# Side-chain substitutions in a nanobody designed against phosphoglycerate mutase

The target was a bacterial phosphoglycerate mutase.

Target sequence: MEQIILARHCQTDLLASGDSSTRRNDSPLSELGLKQAAQVSKFVNKFEYDAVFSSLFIRTIKTAEIINENKKPQFANINLSEYFAGDDGKGRESTTMGIARTMSFIYPMFDLYKSIVIVGHNAINSTILRSFLNMEFEEAEGYFKSVGQVLVLRRDWQKGDKVWHIEDKFTPDQE

Starting nanobody, numbered sequentially along the chain: EVQLVESGGGVVQPGGSLRLSCVASRIDISKHFMAWYRQTPGNQRDWLATIQTSGKILYADSVKGRFTVSRDNAKNTVYLQMNSLRPEDTALYYCRDRRDSYWGQGTLVTVSS

All structures and binding outcomes described here were predicted by computer, and none was measured.

## 1. Phenylalanine 33 to tyrosine

Changing phenylalanine 33 to tyrosine, in the nanobody's CDR1, was expected to hurt binding. Phe33 had rested against target Phe47 and Glu48, whereas the mutant could not be placed reliably. Tyrosine adds only a hydroxyl, which may have been costly to accommodate there. The starting design remained the incumbent, the best so far and the parent of the next mutant.

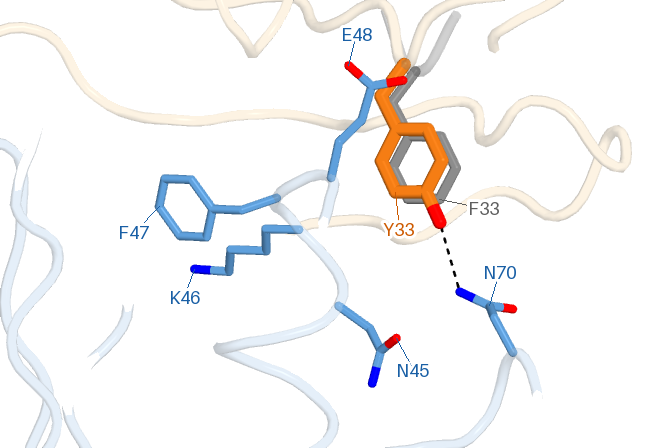
Phenylalanine 33 to tyrosine near target Phe47 and Glu48, with the old side chain gray, the new one orange and target residues blue. Dashes in these pictures mark polar contacts in a single prediction; the description keeps to bonds found in a majority of the models.

## 2. Threonine 50 to proline

The CDR2 substitution of threonine 50 to proline came out behind in the prediction. Thr50 had touched target Lys46 and hydrogen-bonded to its backbone. No dependable complex emerged for the mutant, but proline lacks a hydroxyl and can distort a strand, and either could have mattered.

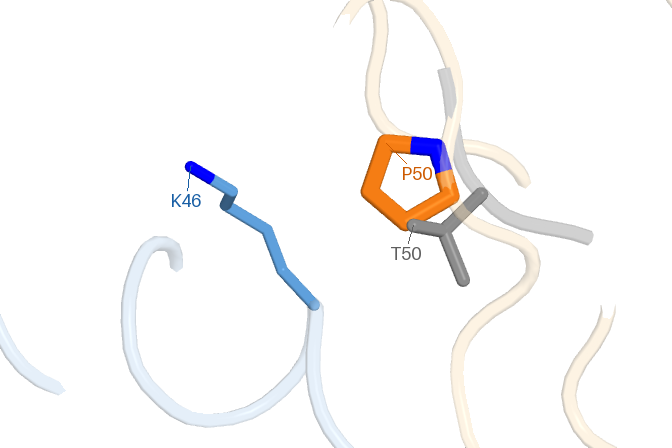
Threonine 50 to proline, overlaid on the earlier pose beside target Lys46.

## 3. Lysine 56 to valine and arginine 98 to asparagine

A mutant combining lysine 56 to valine in CDR2 with arginine 98 to asparagine in CDR3 was predicted to bind more weakly. Lys56 had formed a salt bridge with target Glu69, while Arg98 had lain against target Phe47 and hydrogen-bonded to the Lys46 backbone. The mutant's placement was uncertain, and neither substitution could be blamed individually.

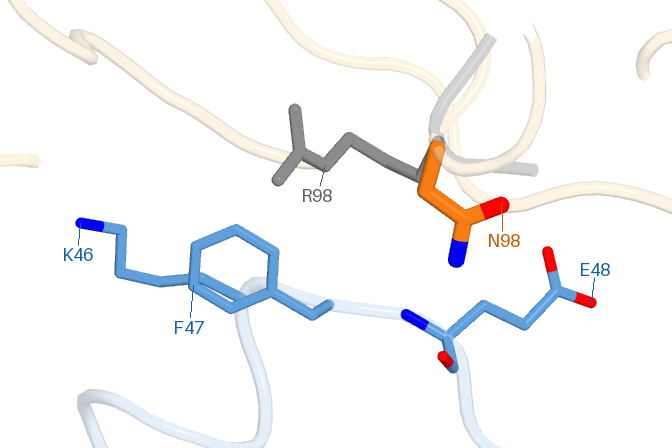
Arginine 98 to asparagine, overlaid on the earlier pose near target Lys46, Phe47 and Glu48.

## 4. Leucine 58 to valine

The modelled interface deteriorated on changing leucine 58 to valine in CDR2. Leu58 had leaned on the target's helical residues Asn45 and Lys46. Valine branches closer to the backbone and may have fitted awkwardly, although no trustworthy arrangement was obtained to show this.

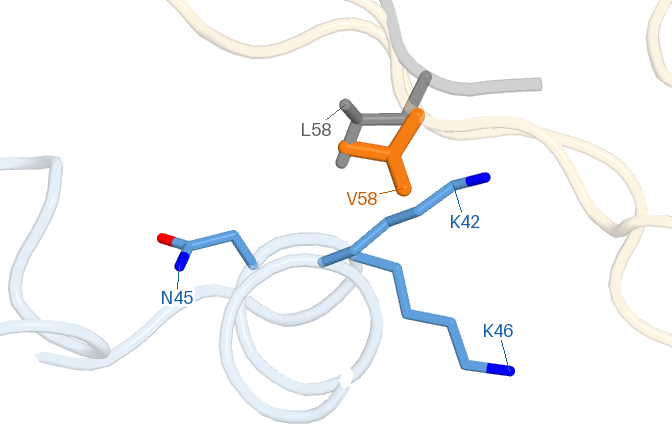
Leucine 58 to valine beside target Lys42, Asn45 and Lys46.

## 5. Arginine 99 to glycine

Weaker binding was predicted for arginine 99 to glycine in CDR3. Arg99 had made salt bridges with target Glu48 and Asp50 and a backbone hydrogen bond to target Arg154. The mutant had no well-defined binding mode, plausibly because glycine removed the charge complementing this acidic loop and made CDR3 more flexible.

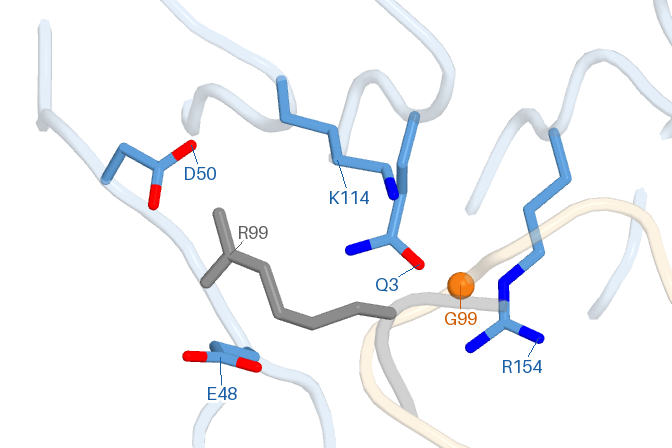
Arginine 99 to glycine among target Glu48, Asp50, Lys114 and Arg154.

## 6. Phenylalanine 33 to lysine

The substitution of phenylalanine 33 to lysine fell behind the incumbent in the prediction. Although lysine might in principle have paired with target Glu48, no convincing complex was found. A flexible, charged chain was probably a poor replacement for the ring against target Phe47.

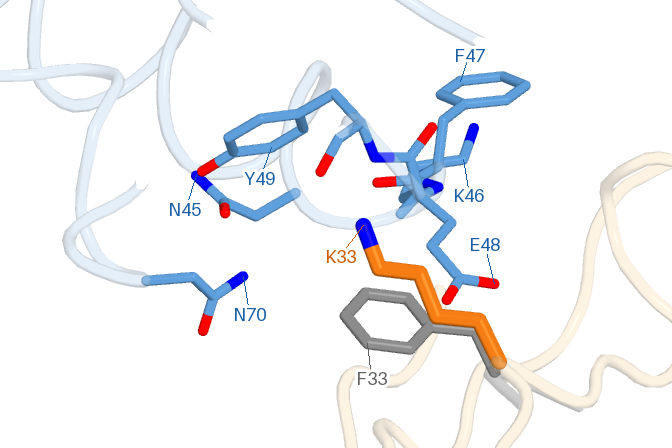
Phenylalanine 33 to lysine, overlaid on the earlier pose near target Phe47, Glu48 and Tyr49.

## 7. Phenylalanine 33 to proline

Changing phenylalanine 33 to proline was expected to hurt. Proline removed the aromatic surface that had met target Phe47 and Glu48, and may also have strained CDR1. Its own contacts could not be established, and the starting design stayed the incumbent.

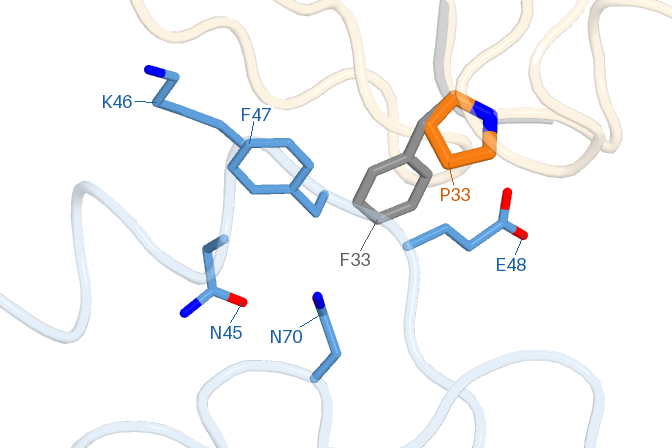
Phenylalanine 33 to proline, overlaid on the earlier pose near target Phe47 and Glu48.

## 8. Lysine 56 to isoleucine and aspartate 100 to tyrosine

Together, lysine 56 to isoleucine in CDR2 and aspartate 100 to tyrosine in CDR3 improved the modelled interface. Position 56 lost its salt bridge with target Glu69 and kept no persistent contact. Asp100 had only grazed target Arg154, whereas Tyr100 lay against target Lys114. Elsewhere, binder Arg98 gained a salt bridge with target Glu167, and binder Ser101 lost its packing against target Asp156.

An aromatic ring suits the long hydrocarbon stem of a lysine, which may explain the gain, but neither substitution was tested alone. Both were carried forward.

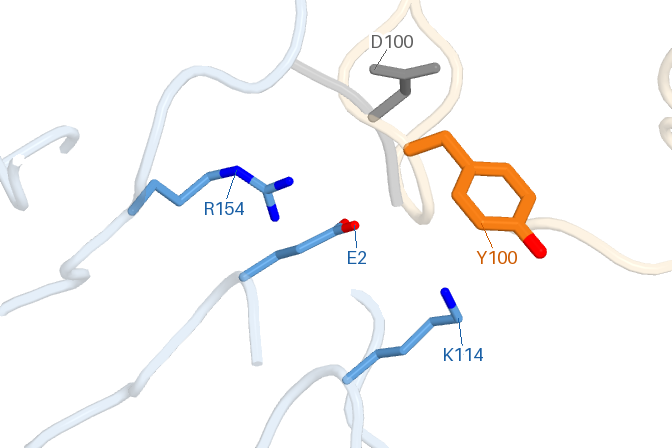
Aspartate 100 to tyrosine near target Glu2, Lys114 and Arg154.

## 9. Arginine 96 to glycine

The CDR3 mutant arginine 96 to glycine was predicted to bind more weakly than the new incumbent. Arg96 had paired with target Glu167 while lying near the similarly charged target Arg154. The mutant could not be positioned with confidence, suggesting that the salt bridge, or arginine's support of the loop, outweighed that repulsion.

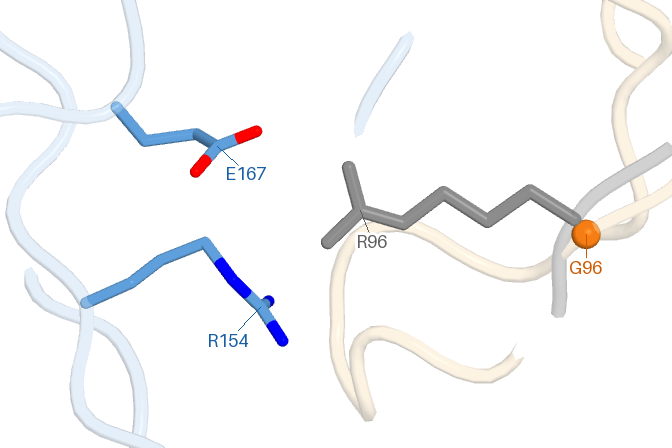
Arginine 96 to glycine beside target Arg154 and Glu167.

## 10. Leucine 58 to tryptophan

Changing leucine 58 to tryptophan put the mutant far behind in the prediction. Leucine had fitted against target Asn45 and Lys46, and the much larger indole may have crowded this helix. No reliable complex was available to confirm a clash.

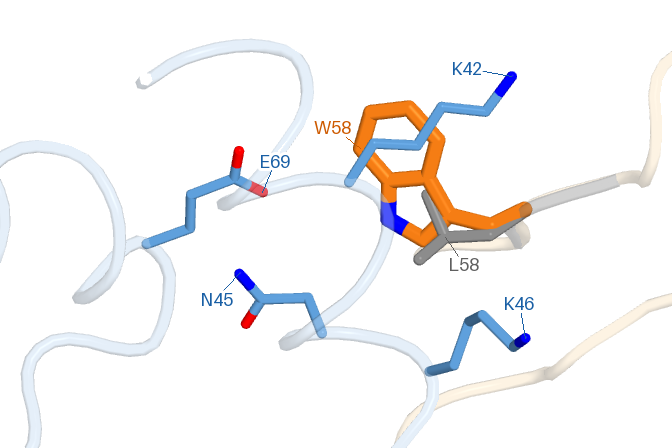
Leucine 58 to tryptophan, overlaid on the earlier pose near target Lys42, Asn45 and Lys46.

## 11. Serine 101 to asparagine

Tighter binding was predicted for serine 101 to asparagine in CDR3. Ser101 had hydrogen-bonded to target Arg154. Asn101 instead rested against that arginine, hydrogen-bonded to target Asp156 and made a backbone hydrogen bond to target Lys159, while binder Arg98 gained a hydrogen bond to target Gln3. The longer amide apparently reached this polar loop more easily, and it was retained.

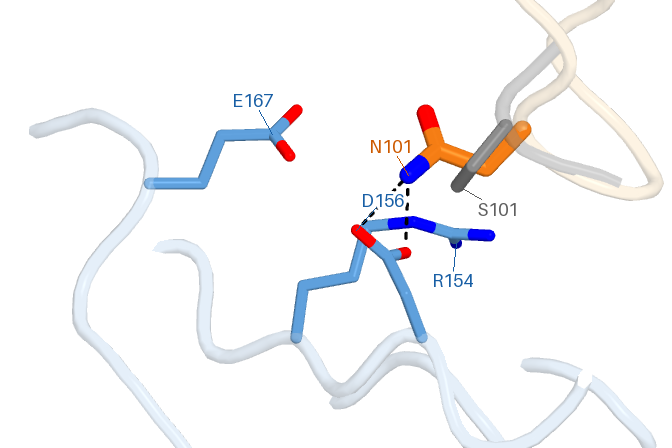
Serine 101 to asparagine among target Arg154, Asp156 and Glu167.

## 12. Arginine 98 to threonine

The substitution of arginine 98 to threonine was expected to help. Arg98 had engaged target Gln3, Phe47 and Glu167, and Thr98 exchanged these contacts, salt bridge included, for a backbone hydrogen bond to target Arg154. Binder Arg99 also gained a backbone bond to that arginine, and binder Asn101 settled against target Asp156. A compact residue may have let the whole loop seat better. This mutant became the incumbent.

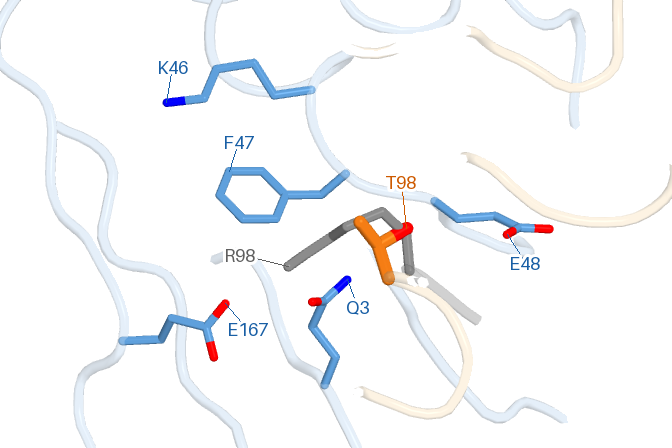
Arginine 98 to threonine near target Gln3, Phe47 and Glu167.

## 13. Threonine 98 to tyrosine

With threonine 98 to tyrosine, the modelled interface deteriorated. Tyr98 touched target Lys46 and Phe47 and hydrogen-bonded to the Lys46 backbone, but binder positions 98 and 99 lost their backbone bonds to target Arg154. Binder Arg99 also lost its salt bridge with target Glu48, and binder Tyr100 its contact with target Gln158. The ring seemed to gain contacts at its neighbours' expense, and Thr98 was kept.

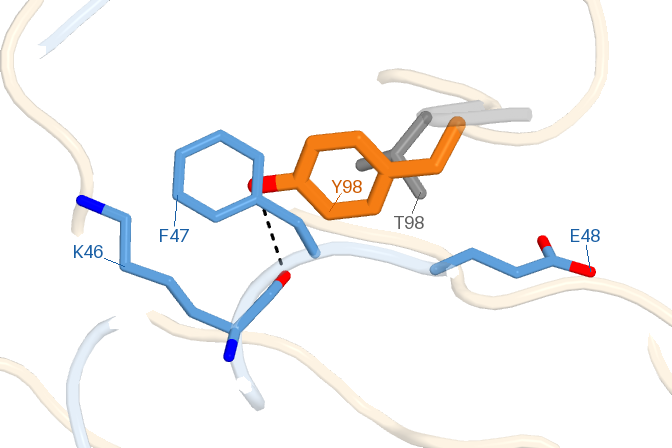
Threonine 98 to tyrosine beside target Lys46, Phe47 and Glu48.

## 14. Phenylalanine 33 to tyrosine and tyrosine 100 to valine

Combining phenylalanine 33 to tyrosine with tyrosine 100 to valine was predicted to weaken binding greatly. Tyr33 preserved the contacts with target Phe47 and Glu48 and added a hydrogen bond to target Asn70. Val100 lost tyrosine's packing against target Lys114 and Gln158, merely brushing Arg154 and Gln158, and binder Arg99 now lay near the positive charge of Lys114. These CDR3 changes offered a plausible explanation, but Tyr33 had been unfavourable alone, so both substitutions may have contributed.

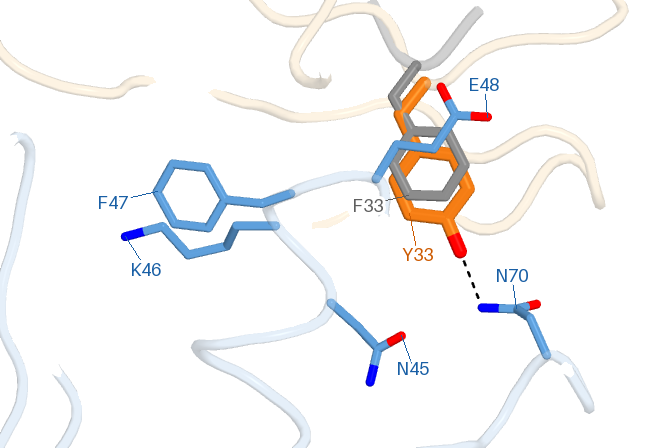
Phenylalanine 33 to tyrosine near target Phe47, Glu48 and Asn70.

## 15. Phenylalanine 33 to histidine

The prediction placed phenylalanine 33 to histidine far behind the incumbent. His33 retained its packing and backbone bond with target Glu48 but lost contact with target Phe47. Hydrogen bonds from binder Thr50 to the target Lys46 backbone and from binder Gln52 to target Asn70 disappeared, and binder Asp97 approached the likewise negative Glu48. The smaller, more polar ring appeared to unsettle the surrounding interface.

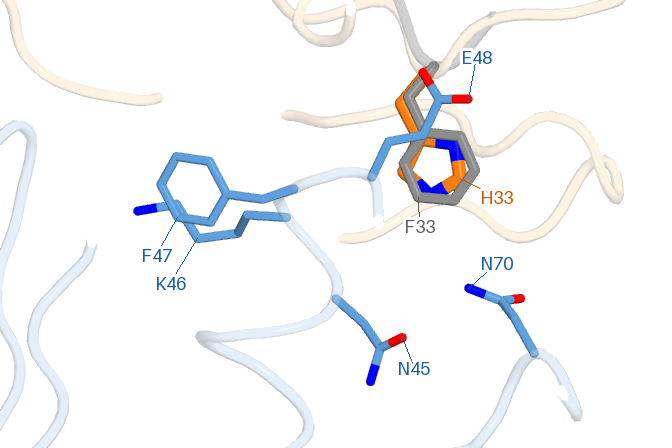
Phenylalanine 33 to histidine near target Lys46, Phe47, Glu48 and Asn70.

## 16. Leucine 58 to glycine

The mutant carrying leucine 58 to glycine came out ahead in the prediction. Leu58 had touched target Asn45, whereas Gly58 made no lasting contact. In CDR1, however, His32 gained packing and a hydrogen bond with target Glu48, and Phe33 reached target Tyr49. Binder Gln52 lost its bond to the target Asn45 backbone, and binder Tyr100 its contact with target Gln158.

Removing the side chain may have let CDR1 settle closer. Size alone was not the explanation, since valine had fared worse than leucine in the starting design; glycine's backbone freedom may also have mattered. Gly58 was carried forward.

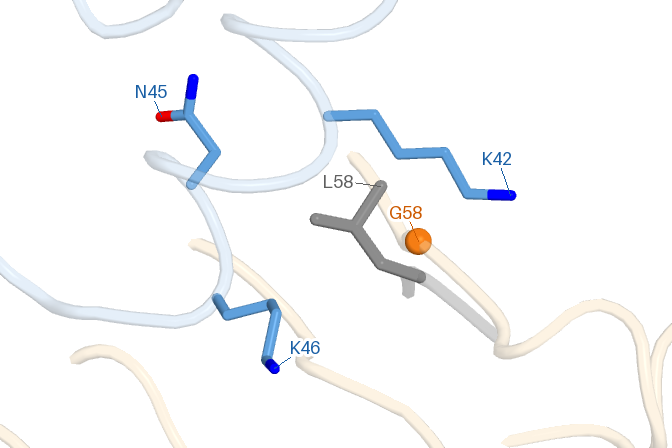
Leucine 58 to glycine beside target Lys42, Asn45 and Lys46.

## 17. Asparagine 101 to tyrosine

The modelled interface deteriorated sharply with asparagine 101 to tyrosine. Tyr101 hydrogen-bonded to target Arg154 and lay against it and Glu167, but asparagine's bonds to target Asp156 and Lys159 were gone. Binder Tyr102 also parted from Lys159. Losing hold of this loop probably outweighed both the new contacts and the eased repulsion between binder Asp97 and target Glu48.

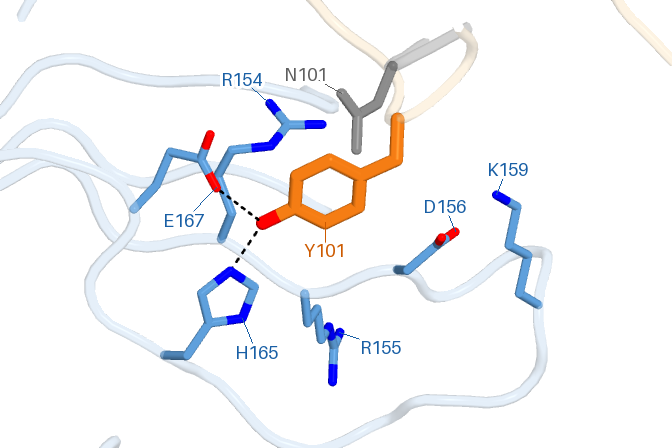
Asparagine 101 to tyrosine among target Arg154, Asp156, Lys159 and Glu167.

## 18. Phenylalanine 33 to methionine

Much weaker binding was predicted for phenylalanine 33 to methionine. In the incumbent, Phe33 nestled among target Asn45, Phe47, Glu48, Tyr49 and Asn70. The mutant yielded no credible binding mode, suggesting that a flexible hydrophobic chain could not replace the flat, rigid ring.

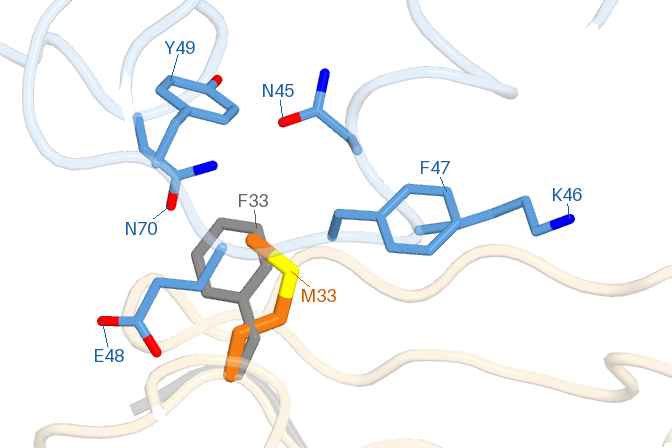
Phenylalanine 33 to methionine, overlaid on the earlier pose among target Asn45, Phe47, Glu48, Tyr49 and Asn70.

## The resulting design and the target's preferences

The best design overall was mutant 16, which differed from the start by Ile56, Gly58, Thr98, Tyr100 and Asn101. It came out far ahead of the starting nanobody in the prediction, with a confidently modelled interface.

Final sequence: EVQLVESGGGVVQPGGSLRLSCVASRIDISKHFMAWYRQTPGNQRDWLATIQTSGIIGYADSVKGRFTVSRDNAKNTVYLQMNSLRPEDTALYYCRDTRYNYWGQGTLVTVSS

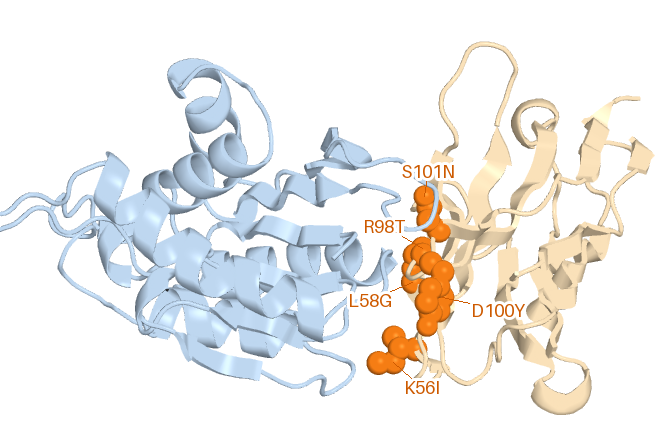
The final complex, with the target pale blue, the binder pale orange and side chains that differ from the start as orange spheres.

The predictions favoured phenylalanine at binder position 33, against the target loop around Phe47 and Glu48. They also favoured keeping Thr50 bonded to the target Lys46 backbone, and Arg96 and Arg99 paired with target Glu167 and Asp50 respectively, although each was compared only with proline or glycine. Binder Trp47, Gln52 and Asp61 made further contacts but were never varied.

In CDR3, the preferred residues were a compact threonine at 98 and an asparagine at 101 that could reach target Asp156. Tyrosine at 100, against target Lys114, and isoleucine at 56 were supported only by paired substitutions, while position 58 did best with no side chain. The predictions argued against polar, flexible or proline replacements for Phe33, against removing the arginines at 96 and 99, and against bulky rings at 58, 98 or 101, even where a ring made new contacts of its own.